# Reading a Nanobody Interface on a Phage Tail Protein

## The covered surface

The surface covered by this binder is mostly the face of a β-sheet, finished at its edges by loop residues. It is a mixed surface: greasy side chains lie in its middle, with positive and negative ones close around them. The target is a phage tail protein from Methylococcaceae, and the sequence shown may be only one domain of it. The binder is a nanobody, a single antibody domain that makes contact through three loops (CDR1, CDR2 and CDR3) and part of its framework.

Target sequence: MTASNQVTGRAKVNAGELGELATEKGATFTEGGDKRNEKPADNGRTYFSKETESPALSIKVLSLPGISEKKLRAIEGATVLFEADNGKRWMLVNAFTKTAKLNVADGAYDVEMSCEIVEEM

Starting nanobody: QVQLQESGGGLVQAGGSLRLSCVASGRLSSSSTMVWFRQAPGKERKFVAAIDGTKKAYAESVKGRFTISRDNAKNTVHLQMNSLKPEDTAVYYCHSSEFSTSYDYWGKGTQVTVSS

The two are predicted to dock like this:
């Protein structure tokens, strides 16, 4: 288990028919990527296997008219620009919802997303 | 405060090229991210390419064929589209995103039609 590479920031999410989602500050993003697991062998050589960790985005979406848990769960093909608090940016291409839950206390949905491609900007 | 105007669309045969331009009327921050989206009839608007400083990103379907570029002195972003395919037929929209303001800006779109 690697230490968390999660960053905190802001996300601008363009979600197809839903348009741009109204999101709160404090979004978090984990870039993911390739990870190598060492495999030593009896012949004195070391081999490795490759493991790809999926990117993960957590956002809070305001519960405005026209937004529902069902619509949020149906998101695919979204485009996300994420800016970390330190100013570093990533573009998330073909983002899709993994989970969406209404947080009654906040009046917002907690939405977890992944994406097909992450580009560091 | 900022208005974006696309130009350069038109009808072209497959295999041809077009160069789209997006001119901003007003001041864009040099830290803004400029994005091209496209929308085919009856489909959702989809990402094509983005430029942020010197860094560029492309949709997989256009990598190697399209090149995004930016001229900050002229407040202009370009999309050079080569080896065009009928699947590239869409209205192309320019978009400006900036985290220092709450406003994003969209252009009105320019039609690109690629005939086979």
């Amino acid at each position: 288990m690697t230490a968390s590479n999660q960053v905190t920031g802001r996300a601008k999410v363009n979600a197809g028919e839903l348009g741009e989602l109204a999101t709160e500050k404090g979004a978090t993003f984990t870039e993911g990527g390739d990870k190598r697991n060492e495999k030593p062998a009896d012949n004195g050589r070391t081999y490795f296997s490759k493991e790809t960790e999926s990117p993960a985005l957590s956002i809070k979406v305001l519960s405005l008219p026209g937004i529902s848990e069902k619509k949020l769960r149906a998101i695919e093909g979204a485009t996300v620009l994420f800016e970390a608090d330190n100013g570093k940016r990533w573009m998330l291409v073909n983002a899709f919802t993994k989970t969406a839950k209404l947080n009654v206390a906040d009046g917002a949905y907690d939405v977890e997303m992944s994406c097909e491609i992450v580009e560091e900007m | 405060q900022v208005q974006l105007q696309e130009s350069g669309g038109g009808l072209v045969q497959a295999g041809g090229s077009l160069r789209l331009s997006c001119v901003a009327s007003g001041r864009l921050s040099s830290s803004s991210t400029m994005v091209w989206f496209r929308q085919a009839p009856g489909k959702e608007r989809k990402f094509v390419a983005a430029i942020d400083g010197t860094k560029k990103a492309y949709a997989e379907s256009v990598k190697g064929r399209f090149t995004i570029s930016r001229d900050n002195a002229k407040n202009t972003v370009h999309l050079q589209m080569n080896s065009l395919k009928p699947e590239d037929t869409a209205v192309y929209y320019c978009h400006s995103s900036e985290f220092s303001t709450s406003y994003d800006y969209w252009g009105k779109g320019t039609q690109v039609t690629v005939s086979s």

Both chains are numbered sequentially from the first residue shown. Structures and binding effects alike were calculated here, never measured, so whether any of these designs really binds is unknown.

In the starting model, the nanobody's Phe99, in CDR3, lay over the target's Arg10, Lys12, Leu81, Phe82 and Glu83, and its backbone hydrogen-bonded to Arg10. Asp52, in CDR2, formed a salt bridge with the target's Arg89, and Asp104, in CDR3, formed one with Lys12. The framework residue Phe47 packed against the target's Thr79, Met91 and Val93. Each variant below was compared with the baseline, meaning the best design up to that point.

## CDR2 and its neighbors

The first variant combined A50G in CDR2 with S97T in CDR3. Honestly, the A50G/S97T mutant looked like a large step backward in the predictions. In the baseline, Ala50 lightly touched the target's Met91 and Met121, while Ser97 did the same to Lys12 and Leu81. The variant could not be placed on the target with confidence, so its contacts cannot explain the result. The baseline stayed as it was.

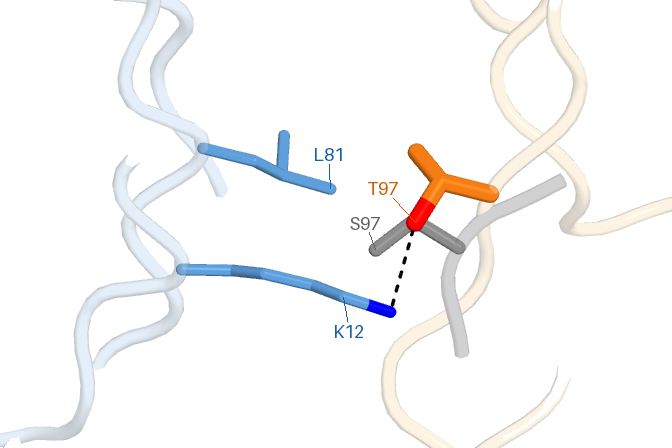
Close-up of S97T near the target's Lys12 and Leu81, with the old side chain in gray, the new one in orange and the target's residues in blue. Here and below, any dashes link polar atoms that lie close in one sampled model; the description keeps to bonds found in a majority of the models.

The next variant made two changes, T33V in CDR1 and A57V in CDR2. In summary, for T33V/A57V and predicted binding to the target, the direction was upward. Thr33 had packed on the target's Leu81 and hydrogen-bonded to Arg89; Val33 kept the packing and lost the bond. Val57 kept Ala57's contacts with Glu119 and Met121 and added Met91. The larger nonpolar side chain at 57 probably suited the methionines, though the pair was never split. Both changes were carried forward.

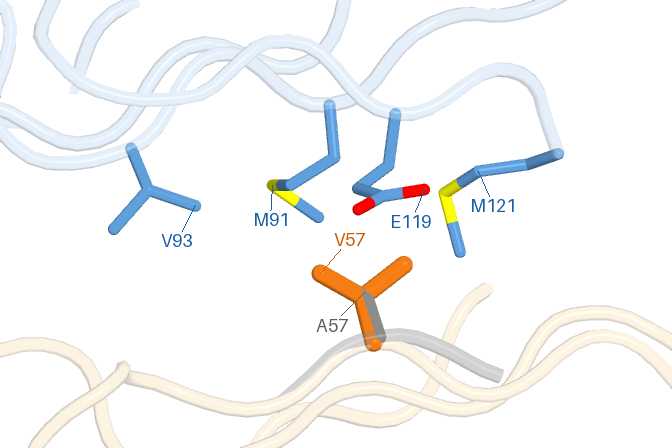
Close-up of A57V beside the target's Met91, Val93, Glu119 and Met121.

S31Y in CDR1 was then paired with K55H in CDR2. Judged against the baseline, the S31Y/K55H variant's predicted hold on the target was looser. Yet the listed contacts survived: residue 31 still hydrogen-bonded through its backbone to the target's Arg89, and residue 55 still packed on Met121. The binder's Val33 even gained packing on Arg89. The contacts therefore do not explain the loss, and neither change was kept.

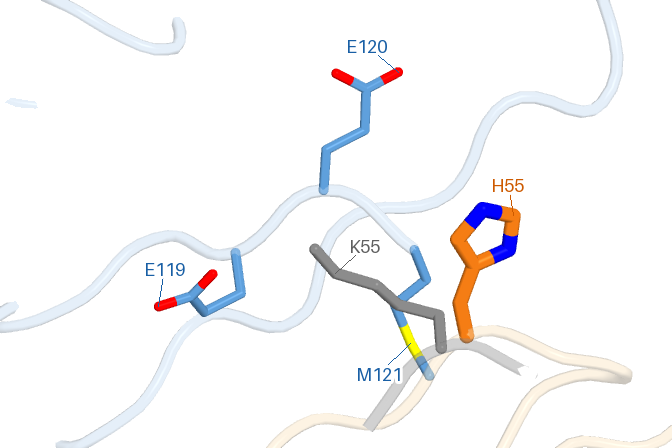
Close-up of K55H beside the target's Glu119, Glu120 and Met121.

Two CDR2 changes followed, D52F and V57H. The complex between the target and the D52F/V57H variant was predicted to bind much less tightly than the baseline. Asp52 had held the target's Arg89 in a salt bridge and packed on Met121; Val57 had packed on Met91, Glu119 and Met121. No reliable pose emerged for the variant. One likely factor is that phenylalanine has no charge with which to answer Arg89. The baseline was unchanged.

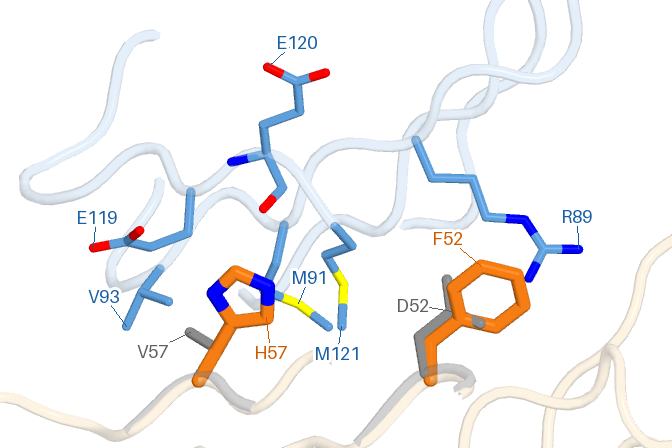
Close-up of D52F and V57H, laid onto the baseline's pose, near the target's Arg89, Met91, Glu119 and Met121.

## The tip of CDR3 and the loops beside it

V57G in CDR2 came together with F99Y in CDR3. The V57G/F99Y mutant was expected to bind the target far less avidly than the baseline. Val57 had packed on the target's Met91, Glu119 and Met121, and Phe99 had spread over Arg10, Lys12, Leu81, Phe82 and Glu83. The variant's placement was too uncertain to read. Glycine offers no side chain to replace valine's packing, which may have contributed; the share owed to tyrosine's added hydroxyl is unknown. Both changes were dropped.

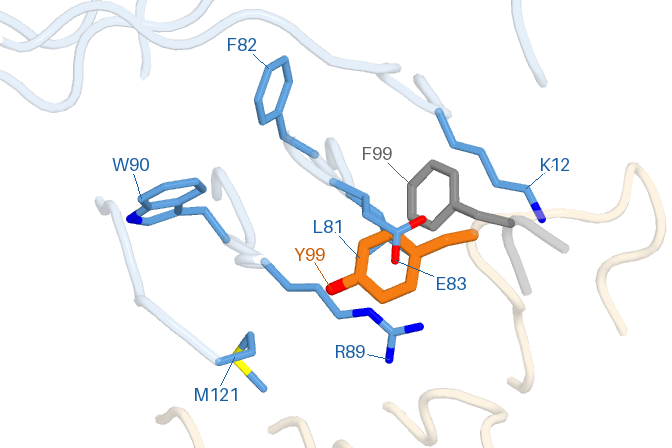
Close-up of F99Y near the target's Lys12, Leu81, Phe82, Glu83 and Arg89.

Arginine was next placed at two positions, through S31R in CDR1 and F99R in CDR3. So, the S31R/F99R variant versus the baseline: the variant was predicted to bind much weaker. Both arginines formed salt bridges with the target's Glu83, and residue 31 kept its backbone hydrogen bond to Arg89. But Arg99 lost the backbone bond to Arg10 and the packing on Lys12, Leu81 and Phe82. The new arginines also sat close to positive charges, Arg31 near Arg89 and Arg99 near Arg10, a probable cost that the salt bridges did not repay. The baseline stood.

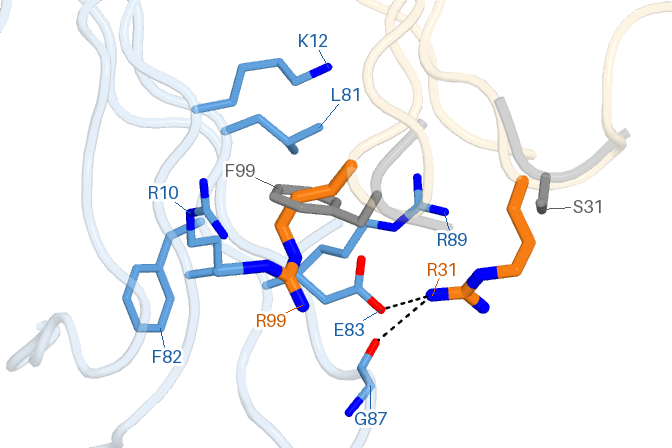
Close-up of S31R and F99R among the target's Arg10, Lys12, Leu81, Phe82, Glu83 and Arg89.

The following variant carried V33M in CDR1 and D52E in CDR2. Honestly, the V33M/D52E mutant looked like a large step backward by prediction. In the baseline, Val33 packed on the target's Leu81, and Asp52 bridged to Arg89 while packing on Met121. The new arrangement could not be modelled confidently. Methionine is still nonpolar and glutamate still negative, so the larger size of both side chains is a plausible reason. Neither change was carried forward.

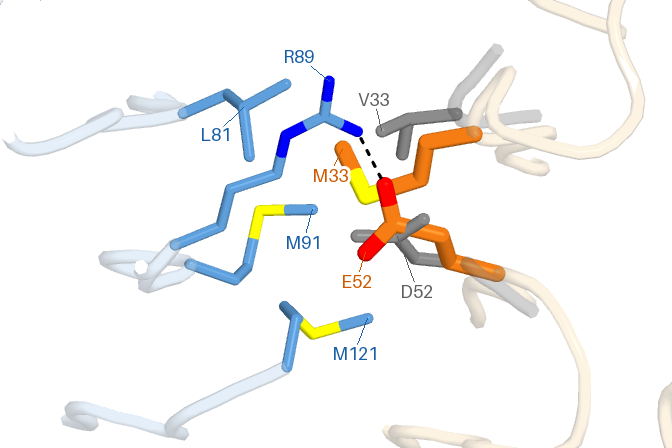
Close-up of V33M and D52E near the target's Leu81, Arg89, Met91 and Met121.

K55M and V57K, both in CDR2, were tried together. In summary, for K55M/V57K and predicted binding to the target, the direction was downward, and steeply so. Lys55 had packed on the target's Met121, and Val57 on Met91, Glu119 and Met121. Again no dependable pose was available. A charged lysine was probably a poorer match than valine for the two methionines, even with Glu119 nearby. The baseline kept Lys55 and Val57.

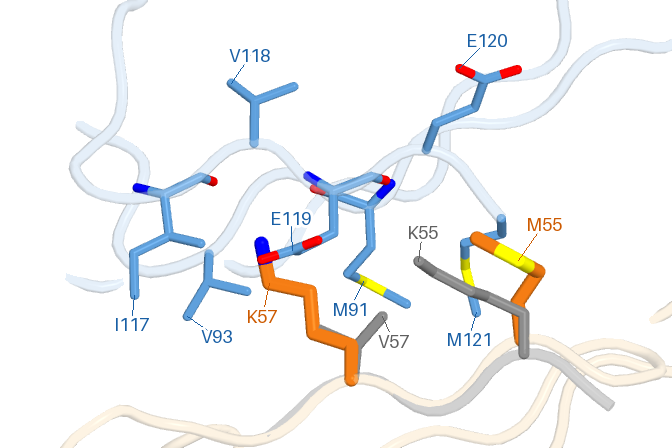
Close-up of K55M and V57K, laid onto the baseline's pose, near the target's Met91, Glu119 and Met121.

## CDR3 along the charged strand

Two CDR3 residues became glutamate through F99E and D104E. Judged against the baseline, the F99E/D104E variant's predicted hold on the target was far looser. Phe99 had covered the target's Arg10, Lys12, Leu81, Phe82 and Glu83. Asp104 had bridged to Lys12 while lying near the like-charged Glu20. The variant had no trustworthy pose, but a charged glutamate cannot supply phenylalanine's broad nonpolar surface, which may account for part of the loss. Both changes were set aside.

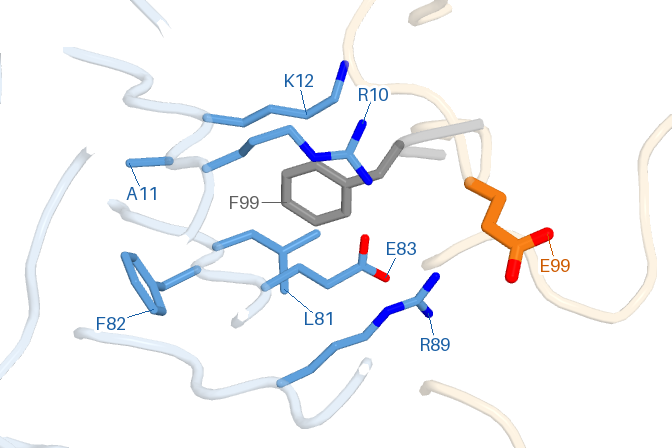
Close-up of F99E, laid onto the baseline's pose, near the target's Arg10, Lys12, Leu81, Phe82 and Glu83.

S102D and D104T, also in CDR3, were then made together. The complex between the target and the S102D/D104T variant was predicted to bind more tightly than the baseline. Ser102 had made no steady contact; Asp102 lightly touched the target's Lys12. Thr104 gave up Asp104's salt bridge with Lys12 but packed on Glu20. Removing a negative charge from beside Glu20 probably helped. The binder's Ala50 also gained packing on Met91. Both changes joined the baseline, their separate shares unknown.

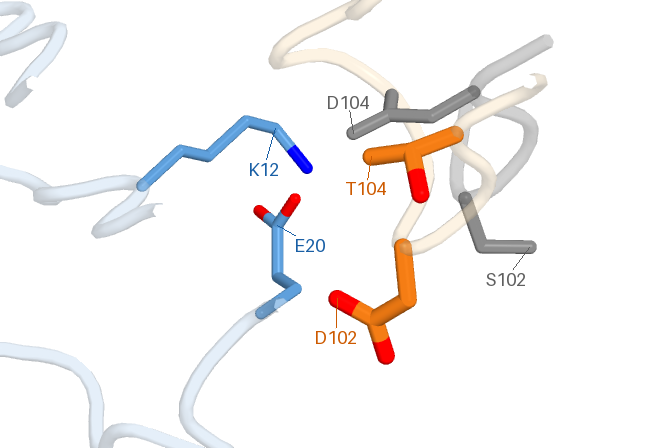
Close-up of S102D and D104T beside the target's Lys12 and Glu20.

## CDR1 and its surroundings

S31W in CDR1 was combined with K55R in CDR2. The S31W/K55R mutant was expected to bind the target far less avidly than the baseline. Trp31 kept the backbone hydrogen bond to the target's Arg89, and Arg55 still packed on Met121, adding a side-chain hydrogen bond to its backbone. Elsewhere, Ala50 lost Met91, Glu98 lost its backbone bond to Lys12, and Phe99 lost its packing on Arg89. Those scattered losses may outweigh the local gain. Neither change was retained.

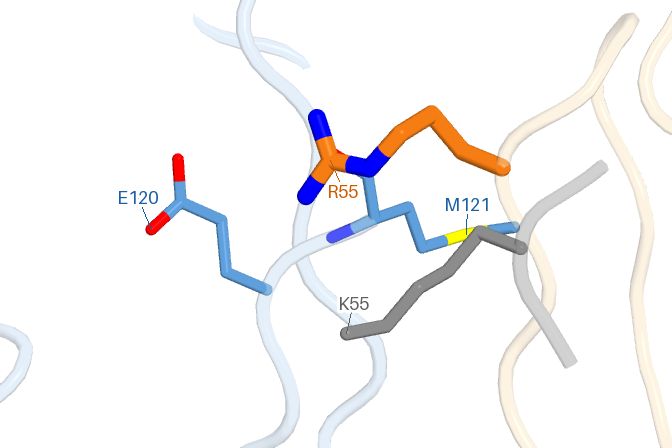
Close-up of K55R beside the target's Glu120 and Met121.

V33H in CDR1 was next paired with S100P in CDR3. So, the V33H/S100P variant versus the baseline: the variant was predicted to bind much weaker. His33 packed on the target's Leu81, as Val33 had, and also on Arg89. Residue 100 only grazed Arg10 before and after, while the binder's Phe99 lost its packing on Arg89. Histidine is more polar than valine and so perhaps a poorer partner for Leu81, but the contacts hardly account for so large a drop. The baseline held.

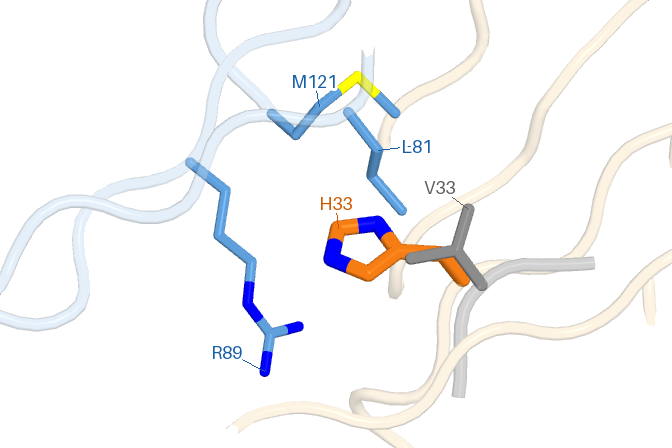
Close-up of V33H near the target's Leu81, Arg89 and Met121.

## CDR3 from base to tip

F99L and S100D changed neighboring residues of CDR3. Honestly, the F99L/S100D mutant looked like a large step backward in the predictions. Leu99 still packed on the target's Lys12, Leu81 and Glu83, but lost the backbone bond to Arg10 and the packing on Arg10, Phe82 and Arg89. Asp100 made only slight contact with Arg10 and Glu83. Leucine is smaller than phenylalanine and not aromatic, which may explain the reduced coverage. The baseline kept Phe99 and Ser100.

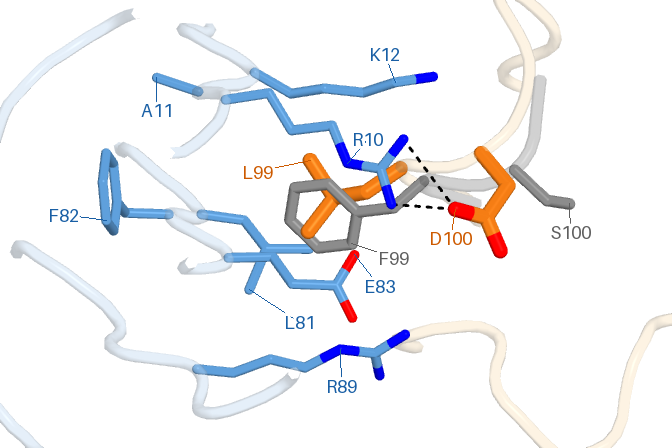
Close-up of F99L and S100D near the target's Arg10, Lys12, Leu81, Phe82, Glu83 and Arg89.

S97V and T101I came next, again in CDR3. In summary, for S97V/T101I and predicted binding to the target, the direction was upward. Ser97 had only brushed the target's Lys12 and Leu81, whereas Val97 packed on both. Residue 101 kept its backbone hydrogen bond to Lys12, although the binder's Glu98 lost a similar one. Valine's nonpolar side chain probably suited Leu81 better than serine's. Both changes were carried forward, without a test of either alone.

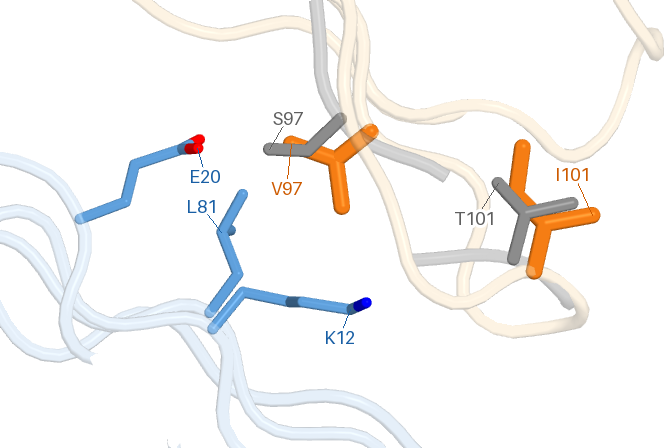
Close-up of S97V and T101I near the target's Lys12, Glu20 and Leu81.

V97L was then tried with S100D. Judged against the baseline, the V97L/S100D variant's predicted hold on the target was looser. Leu97 packed on the target's Leu81 but no longer on Lys12. Asp100 gained a salt bridge with Arg10, and Phe99 reached Ala11. Meanwhile, framework contacts disappeared: Phe37 with Asn14, Glu44 with Gly16, and Phe47 with Met91. Leucine's extra bulk may have disturbed the fit. Neither change was kept.

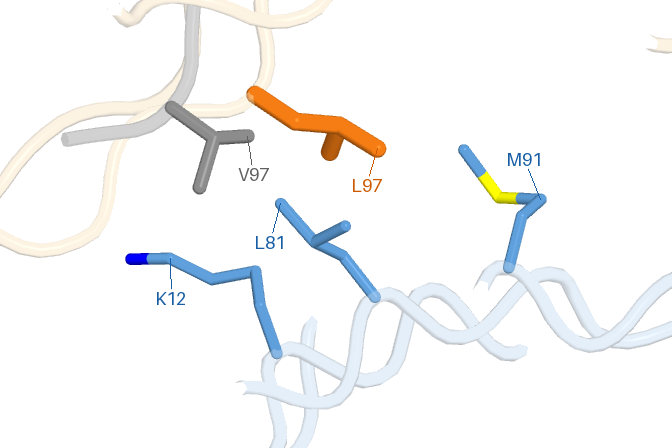
Close-up of V97L near the target's Lys12, Leu81 and Met91.

S31A in CDR1 accompanied H95L at the base of CDR3. The complex between the target and the S31A/H95L variant was predicted to bind about as tightly as the baseline. Ala31 kept the backbone hydrogen bond to the target's Arg89, a bond that does not need serine's hydroxyl. Leu95 lost His95's faint contacts with Asn14 and Glu20, apparently at little net cost. With no gain predicted, the baseline was left alone.

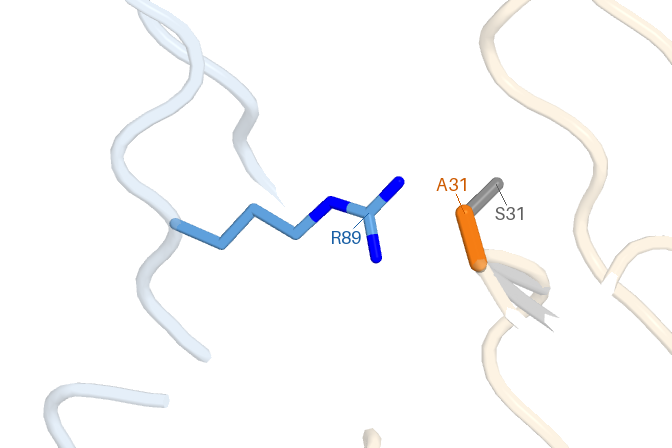
Close-up of S31A beside the target's Arg89.

F99I was also combined with S100D. The F99I/S100D mutant was expected to bind the target far less avidly than the baseline. Ile99 packed on the target's Arg10, Lys12, Leu81 and Glu83, but lost the backbone bond to Arg10 and the contacts with Phe82 and Arg89. Asp100 bridged to Arg10 while sitting near the like-charged Glu83. Isoleucine's smaller, nonaromatic side chain probably covered less of the site. The baseline again remained.

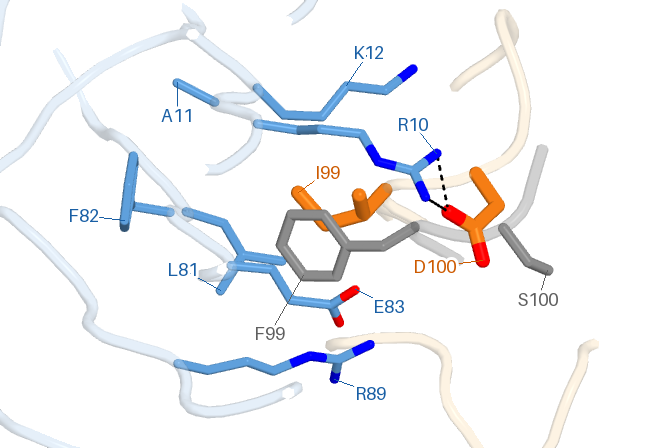
Close-up of F99I and S100D near the target's Arg10, Lys12, Leu81, Phe82, Glu83 and Arg89.

## The completed interface

The best design overall was the baseline carrying T33V, A57V, S97V, T101I, S102D and D104T. It was predicted to bind far better than the starting nanobody, and its pose was modelled with confidence.

Final nanobody: QVQLQESGGGLVQAGGSLRLSCVASGRLSSSSVMVWFRQAPGKERKFVAAIDGTKKVYAESVKGRFTISRDNAKNTVHLQMNSLKPEDTAVYYCHSVEFSIDYTYWGKGTQVTVSS

In this model, Asp52 still bridged to the target's Arg89, and Lys55 paired with Glu119. Thr104 both packed on and hydrogen-bonded to Glu20.

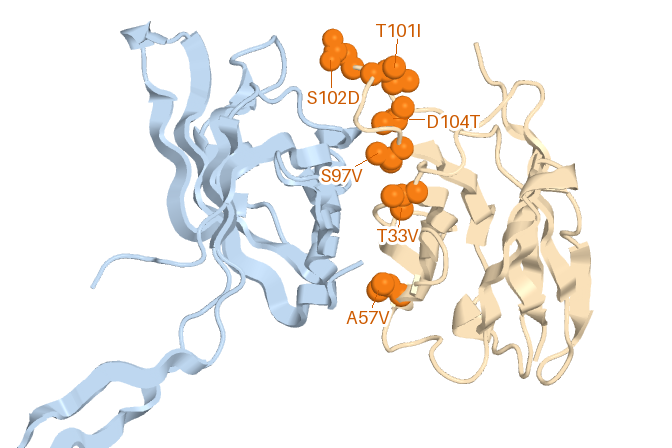
The whole final complex, with the target in pale blue, the binder in pale orange and the side chains that differ from the start as orange spheres.

## What this target wants from a binder

The predictions favor a broad aromatic side chain at binder position 99, over the target's Lys12, Leu81, Phe82, Glu83 and Arg89. Tyrosine, arginine, glutamate, leucine and isoleucine all appeared there in much weaker variants, though always with a second change. Around it, compact nonpolar side chains look best: valine at 33 and 97, facing Leu81, and valine at 57, facing Met91 and Glu119. Larger, smaller or more polar replacements for these valines came only in losing pairs.

Charge has to match locally. Position 52 appears to want aspartate opposite the target's Arg89, since neither phenylalanine nor the longer glutamate served in the pairs tried. Position 104, beside Glu20, seems better with uncharged threonine than with an acid. Lysine remains the favored choice at 55, near Met121 and Glu119, although the contacts do not fully show why. At 31, the backbone makes the key contact, so a small side chain appears sufficient; tyrosine, tryptophan and arginine all came in weaker pairs.

What the predictions advise against is trading the cover of Phe99 for a new salt bridge, or placing a charge beside its like. Aspartate at 100 is a caution too: even when it bridged to Arg10, its variants fell behind, though a change at 97 or 99 was always present as well. Because nearly every lesson rests on paired changes, single changes would be the natural way to test them.